A tryptophan, set in a loop between a valine and a proline, is the largest side chain at this site on a nicotinamidase from Bacteroidota. Other loops add aromatic and aliphatic groups, while a helix at the edge presents both acidic and basic side chains. The binder is a nanobody of 118 residues.

The target sequence: MKSEKAVPVVVVVDMLYDFIDGTLACLNSESAVKEAVKFINKHDDMVVAYICDHHPSNHSSFTEFGGVWPPHCVQGTRGGSVHDSFYSEILNKNSRPQRGNLFLKGEDPLKEQYSGYEAVNSVNGTLDNYIKMHAADQGDGDVYVCGIATEFCINATVRDLADSGRRVYLISDALAYVEREGHEKILKELSHYKNVTII

The starting nanobody: QVQLQESGGGLVQAGGSLRLSCAASGTTASSLINGWYRQAPGKERELVAGISLLGYSGYADSVKSRFTISRDNAKNTVYLQMNSLKPEDTAVYYCAAKEPIATDYDYWGQGTQVTVSS

Residues are numbered sequentially along each chain, without an antibody numbering scheme. All structures and binding effects here come from a prediction model, and none from a laboratory measurement.

At the outset, the nanobody's CDR1 forms hydrogen bonds from Thr28 and Ser30 to the target's Glu181 and Glu179, respectively. CDR2 gathers around that tryptophan, the target's Trp69, and its nonpolar neighbors. CDR3 pairs Glu99 with the target's Lys185 and lays Pro100 and Ile101 against the target's Phe152. Each step makes substitutions in the best design so far and is compared with it.

The first step is S30N in CDR1, and predicted binding is reduced. The binder's Ser30 forms a hydrogen bond to the target's Glu179, whereas the asparagine variant cannot be placed reliably on the target. An amide can also donate hydrogen bonds, but it may be too bulky for this position. Serine stays.

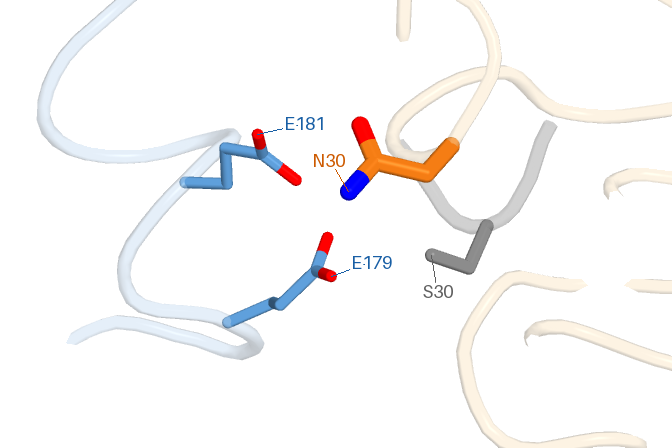
S30N near the target's Glu179 and Glu181, laid onto the earlier pose, with the old side chain gray, the new one orange and target residues blue. Each close-up shows one of several predicted models, with close polar atoms joined by dashes; a bond that most other predictions lack is treated as absent in the text.

With L53P in CDR2, predicted binding is improved. Leucine lies against the target's Phe152 and Val178, and proline keeps only Phe152. Elsewhere, the binder's Thr28 settles against the target's Glu181, and its Ile33 against Val68. Proline restricts the backbone, so the gain may come from a better-shaped loop. Pro53 is carried forward.

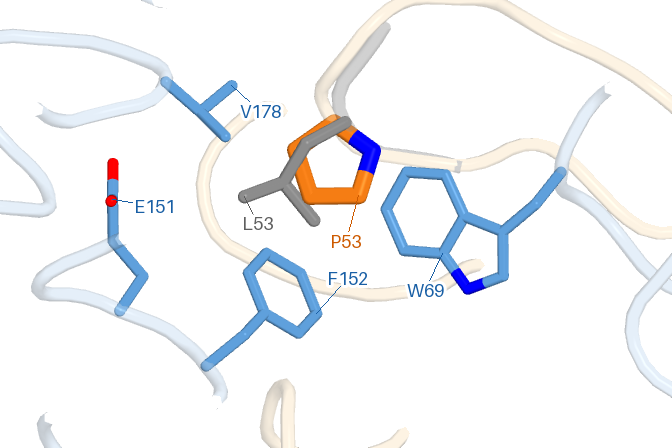
L53P with the target's Trp69, Glu151, Phe152 and Val178.

S52D, also in CDR2, leaves predicted binding greatly reduced. The binder's Ser52 forms a hydrogen bond to the backbone of the target's Val68 and nestles against Val68 and Trp69. With aspartate, no dependable complex emerges. A carboxylate is costly to strip of water, and it probably suits these nonpolar surroundings poorly. The substitution is dropped.

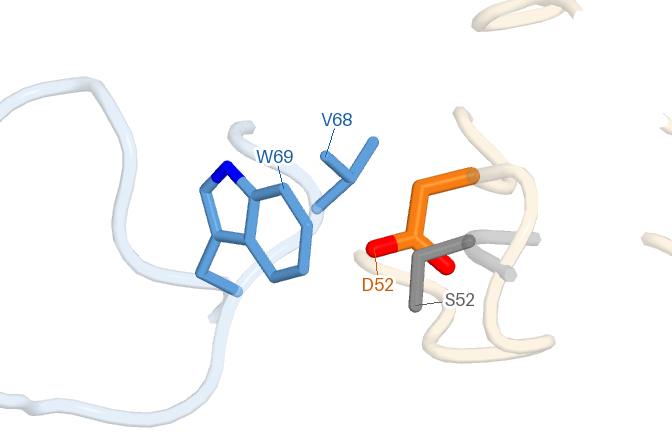
S52D beside the target's Val68 and Trp69.

Predicted binding is sharply reduced by E99M in CDR3. The binder's Glu99 forms a salt bridge with the target's Lys185, which uncharged methionine cannot reproduce, and the variant's position becomes uncertain. The ion pair appears to be an important anchor, and glutamate is retained.

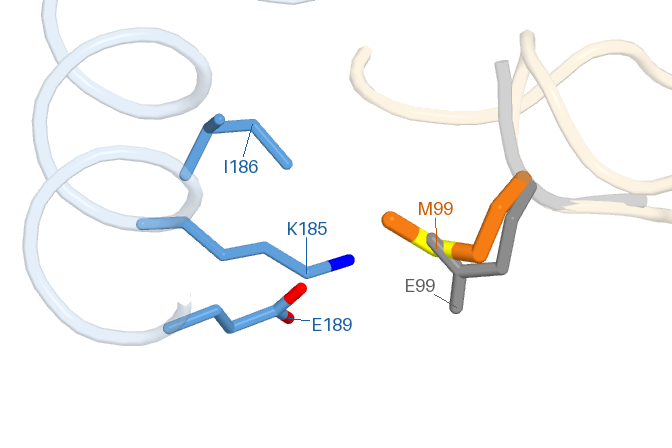
E99M laid onto the earlier pose, with the target's Lys185, Ile186 and Glu189.

The next step combines T28S in CDR1 with L54F in CDR2, and predicted binding is improved. Ser28 preserves the hydrogen bond to the target's Glu181, though not threonine's close packing. Leu54 in this design meets the target's Leu24 and Val178, and phenylalanine reaches Cys26 and Trp69 as well. The binder's Ile33 loses its contact with the target's Val68. Fuller coverage of a hydrophobic patch is a plausible explanation, although neither substitution is tested alone. Both are kept.

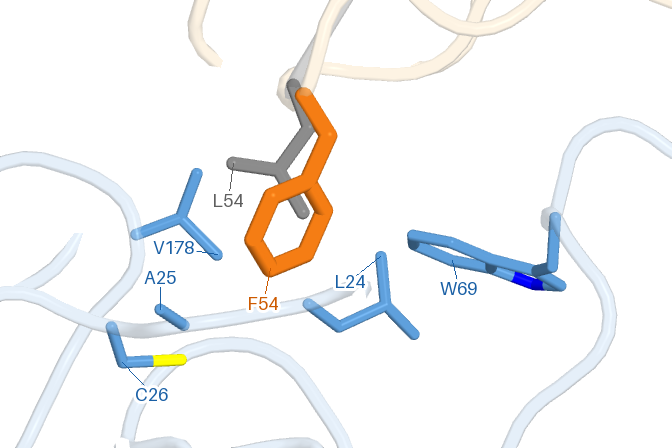
L54F among the target's Leu24, Ala25, Cys26, Trp69 and Val178.

When F54L is paired with S57T in CDR2, predicted binding is greatly reduced. The change removes the ring that spans the target's hydrophobic patch and adds a branch to Ser57, which only grazes the target's Thr63 and Gly67. The model finds no settled arrangement. Since earlier designs accommodate Leu54, threonine may share the responsibility. Neither is adopted.

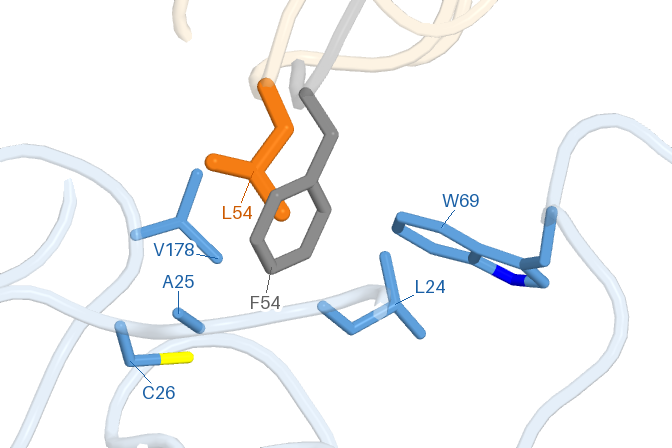
F54L with the target's Leu24, Ala25, Cys26, Trp69 and Val178.

S30A in CDR1 and Y59I in CDR2 together leave predicted binding essentially unchanged. Ser30 by now only brushes the target's Glu179, while Ala30 rests against Glu181 and makes a backbone hydrogen bond to Lys185. Against this, the binder's Ser28 loses its bond to Glu181, and Ile59 gives up tyrosine's faint contact with the target's Gly66. Gains and losses may cancel, and the best design so far stands.

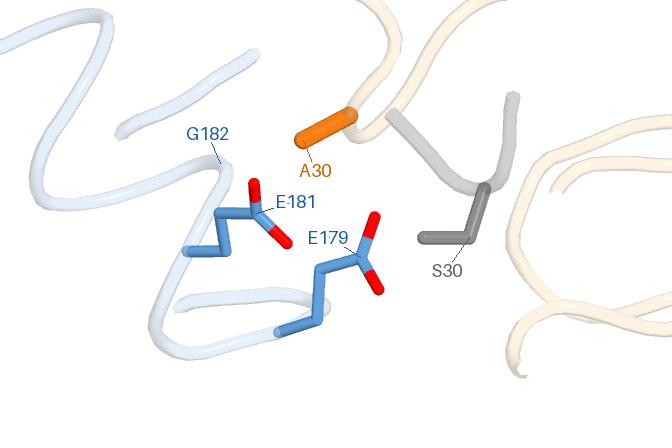
S30A with the target's Glu179, Glu181 and Gly182, the old binder laid onto the new pose.

For I51Y in CDR2 with I101V in CDR3, predicted binding is much reduced. The binder's Ile51 has only a glancing contact with the target's Val68, but Ile101 fits among the target's Tyr114, Phe152, Asn155 and Ala156. The variant has no trustworthy placement. Valine could underfill that pocket, or tyrosine could disturb the base of CDR2. Both isoleucines remain.

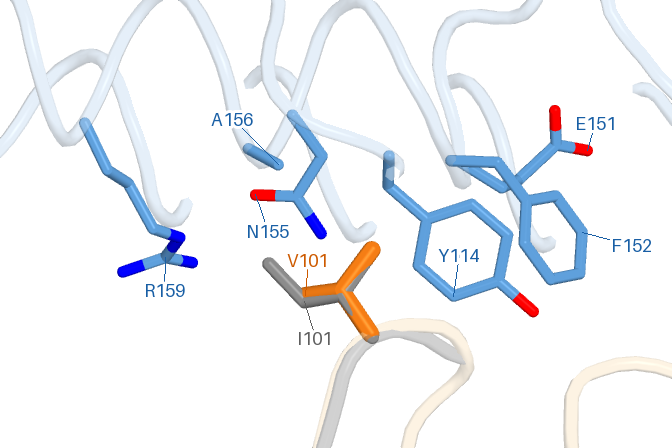
I101V amid the target's Tyr114, Phe152, Asn155 and Ala156.

The CDR2 substitutions S52K, Y56W and G58S leave predicted binding greatly reduced. Each alters a hydrogen-bonding residue: Ser52 bonds to the target's backbone at Val68, Tyr56 to its backbone at Thr23, and Gly58 pairs backbone to backbone with its Gly67. Tyr56 also covers the target's Leu24 and Pro70. All the replacements are larger, so crowding may explain why no clear complex is obtained. The set is discarded.

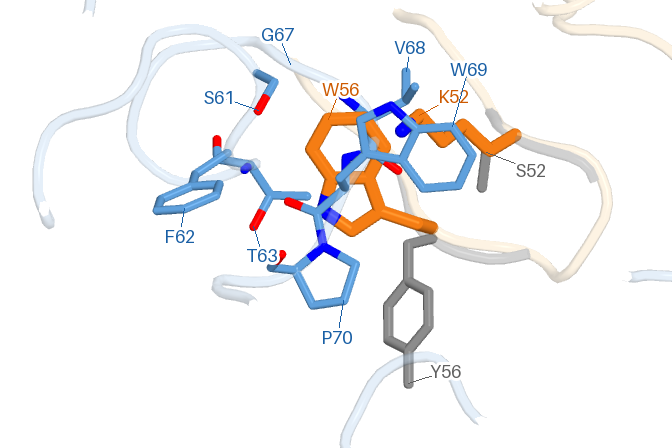
Y56W and S52K laid onto the earlier pose, near the target's Thr63, Val68, Trp69 and Pro70.

Predicted binding is about unchanged with S31I in CDR1 and S57A in CDR2. Isoleucine turns a marginal contact into packing against the target's Glu179 and Gly182, while Ala57, like serine, skims the target's Thr63 and Gly67. The binder's Ile33 regains the target's Val68, and its Glu99 no longer lies close to the like-charged Glu189. However, Ser28 loses its bond to the target's Glu181, perhaps offsetting these gains. The pair is not taken forward.

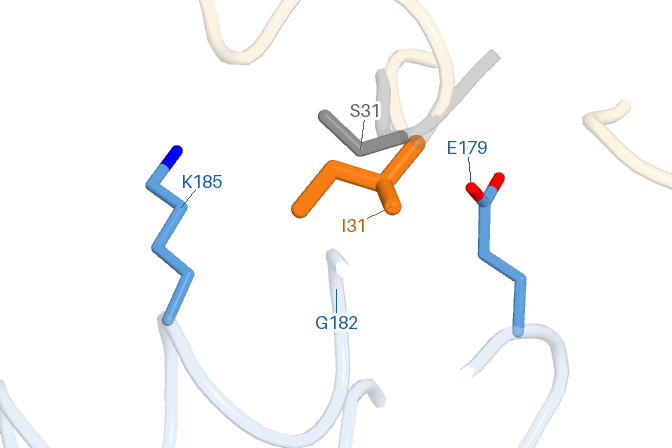
S31I beside the target's Glu179, Gly182 and Lys185.

Combining S30Y and S31P in CDR1 with I101V gives strongly reduced predicted binding. The two serines lie lightly against the target around Glu179, and Ile101 occupies the pocket at Phe152. The variant cannot be positioned with any certainty. A bulky ring, a constrained backbone or a shortened pocket residue could each be responsible, and none is kept.

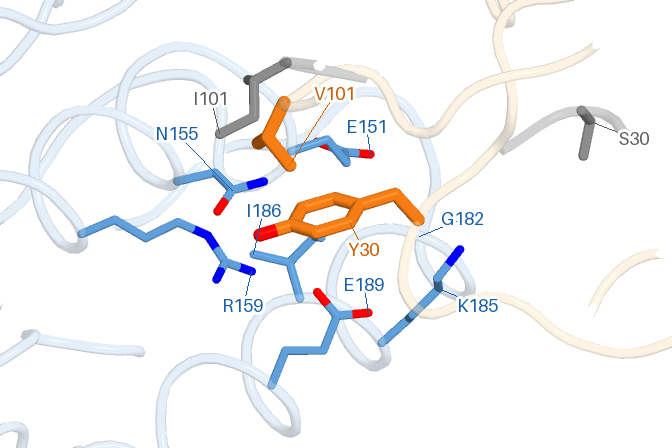
I101V and S30Y laid onto the earlier pose, with the target's Glu151, Asn155, Gly182 and Lys185.

I101W is tried alone, and predicted binding is again greatly reduced. Isoleucine's contacts with the target's Tyr114, Phe152, Asn155 and Ala156 give way to an unresolved interface. The indole is probably too large, which suggests that this pocket selects for shape as well as hydrophobicity. Ile101 stays.

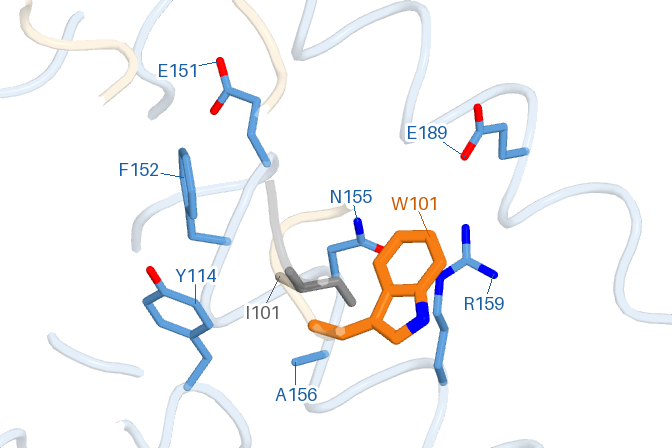
I101W with the target's Tyr114, Phe152, Asn155 and Ala156.

A step confined to CDR1 brings A29V, S31I and L32Y, and predicted binding is improved. Ile31 lies along the target's helix at Glu181, Gly182 and Lys185, where serine makes only fleeting contact. A glycine leaves room on a helix surface that a nonpolar side chain can fill. Val29, like alanine, has no lasting contact, and Tyr32, like leucine, just reaches the target's Lys185. Because S31I brings no net gain when paired with S57A, its new neighbors may help to position it. All three are carried forward.

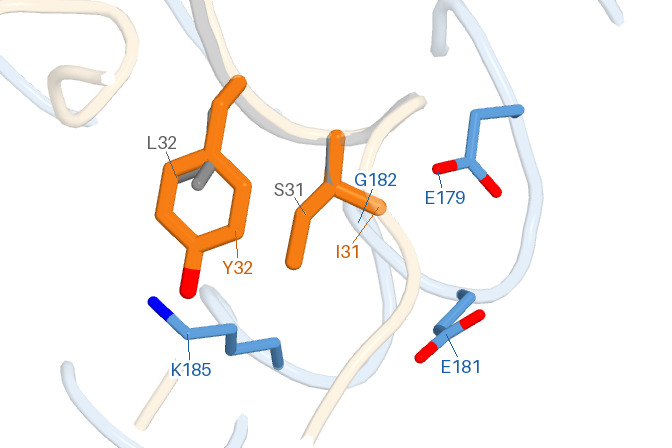
S31I and L32Y near the target's Glu179, Glu181, Gly182 and Lys185.

With S52N in CDR2, predicted binding is improved. Asparagine keeps serine's hydrogen bond to the backbone of the target's Val68 and its packing against Val68 and Trp69, so the contacts do not explain the gain. The contrast with the similarly sized aspartate does suggest that a neutral hydrogen-bond donor matters here. Asn52 joins the best design so far.

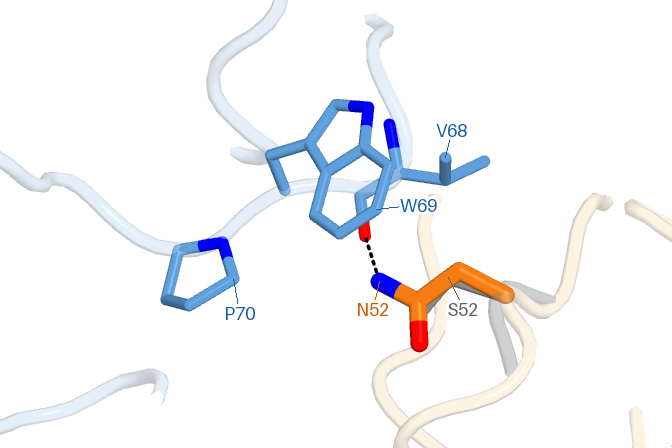
S52N beside the target's Val68, Trp69 and Pro70.

P53K in CDR2 leaves predicted binding greatly reduced. Proline rests on the target's Phe152, whereas the lysine variant finds no convincing orientation. Lysine frees the backbone and brings a charge to a nonpolar contact. Since flexible leucine is accommodated in the starting design, the charge is the likelier problem. Proline is retained.

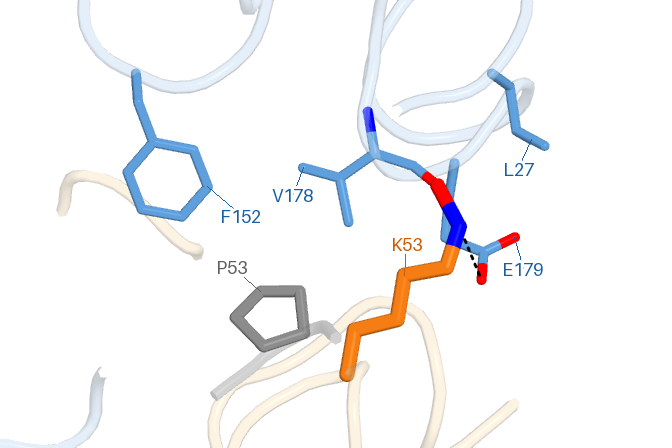
P53K with the target's Leu27, Phe152, Val178 and Glu179.

Under I31T, S57T and I101L, one in each CDR, predicted binding is heavily reduced. Thr31 still meets the target's Glu181 and Gly182 but loses Lys185, and the binder's Ser28 loses its bond to Glu181. Thr57 grazes the target's Thr63 but no longer Val68, while Leu101 meets the same residues as isoleucine. A looser hold on the helix may contribute, though these modest changes do not fully account for so large a drop. The set is rejected.

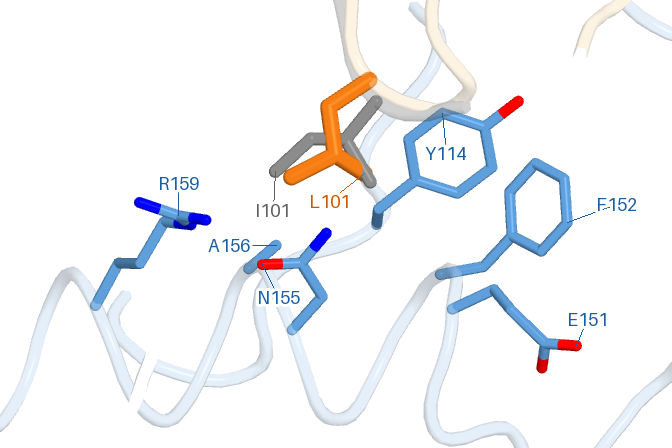
I101L among the target's Tyr114, Phe152, Asn155 and Ala156.

Predicted binding is also greatly reduced by N52G, F54T and Y56T in CDR2. These remove the amide that bonds to the target's Val68 backbone and the rings that cover its Leu24, Cys26, Trp69, Pro70 and Val178. No well-defined complex results, presumably because the small replacements leave too little surface to match the target. The original residues stay.

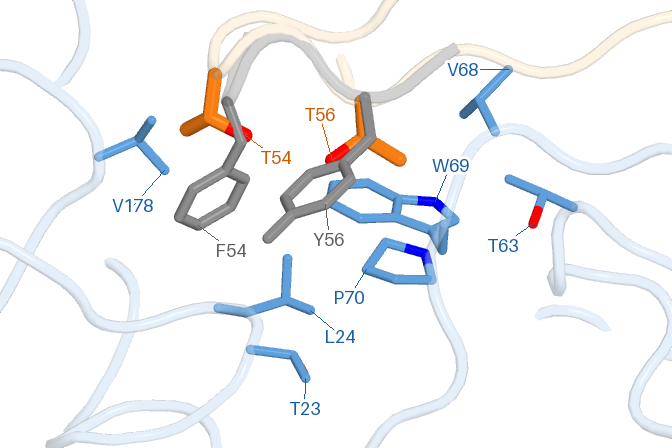
F54T and Y56T laid onto the earlier pose, with the target's Thr23, Leu24, Trp69, Pro70 and Val178.

With I31M in CDR1, plus Y56F and S57T in CDR2, predicted binding is reduced. Met31 meets the same helix residues as isoleucine, and Thr57 remains peripheral. Phe56 still covers the target's Leu24 and Pro70 but, lacking a hydroxyl, loses the hydrogen bond to the Thr23 backbone. That is the most visible cost, although Thr57 appears in other unfavorable combinations too. None of these is kept.

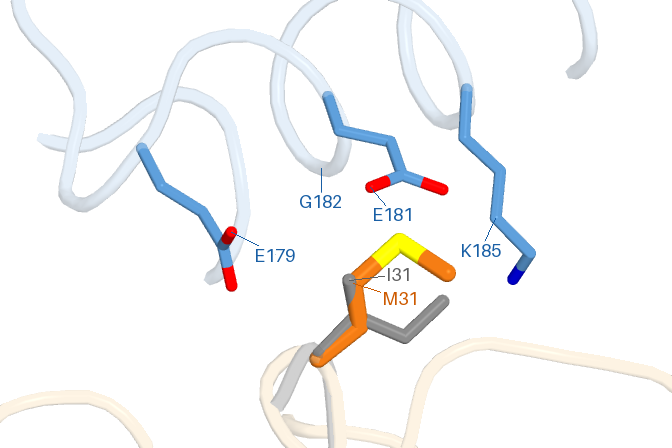
I31M with the target's Glu179, Glu181, Gly182 and Lys185.

The best design overall carries T28S, A29V, S31I, L32Y, S52N, L53P and L54F. Its predicted binding is greatly improved over the start, and its interface is modelled with confidence.

The final sequence: QVQLQESGGGLVQAGGSLRLSCAASGTSVSIYINGWYRQAPGKERELVAGINPFGYSGYADSVKSRFTISRDNAKNTVYLQMNSLKPEDTAVYYCAAKEPIATDYDYWGQGTQVTVSS

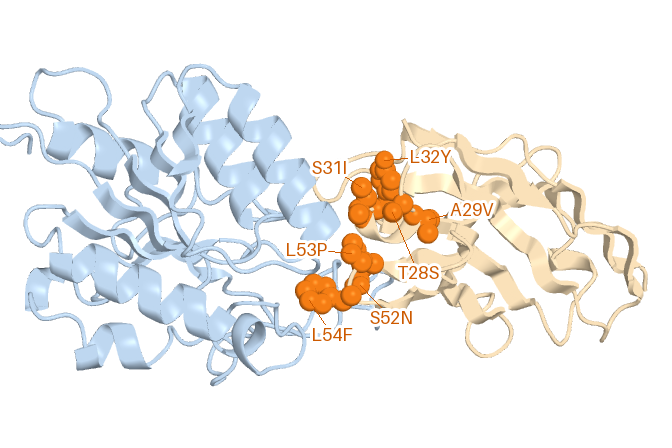
The whole final complex, with the target pale blue, the binder pale orange and the side chains that differ from the start as orange spheres.

Around the target's Trp69, the predictions favor a CDR2 that combines nonpolar coverage with hydrogen bonds to exposed backbone. This means a neutral donor at binder position 52, preferably asparagine, for the target's Val68, and proline at 53 against its Phe152. Phenylalanine at 54 spans the hydrophobic patch, and tyrosine at 56 offers both a ring for the target's Leu24 and Pro70 and a hydroxyl for its Thr23.

In CDR3, they favor glutamate at 99 opposite the target's Lys185, with Pro100 against its Glu151 and Phe152 and isoleucine at 101 in the adjoining pocket. In CDR1, small side chains suit positions 28 and 30, where serines bond to the target's Glu181 and Glu179. Isoleucine at 31, accompanied by Val29 and Tyr32, covers the helix at the target's Gly182.

The predictions disfavor charge at binder positions 52 and 53, loss of the acid at 99, a larger residue at 30 and tryptophan at 101. Valine or leucine at 101, threonine at 57 and small residues in place of the CDR2 rings also warrant caution, although these are seen only alongside other substitutions.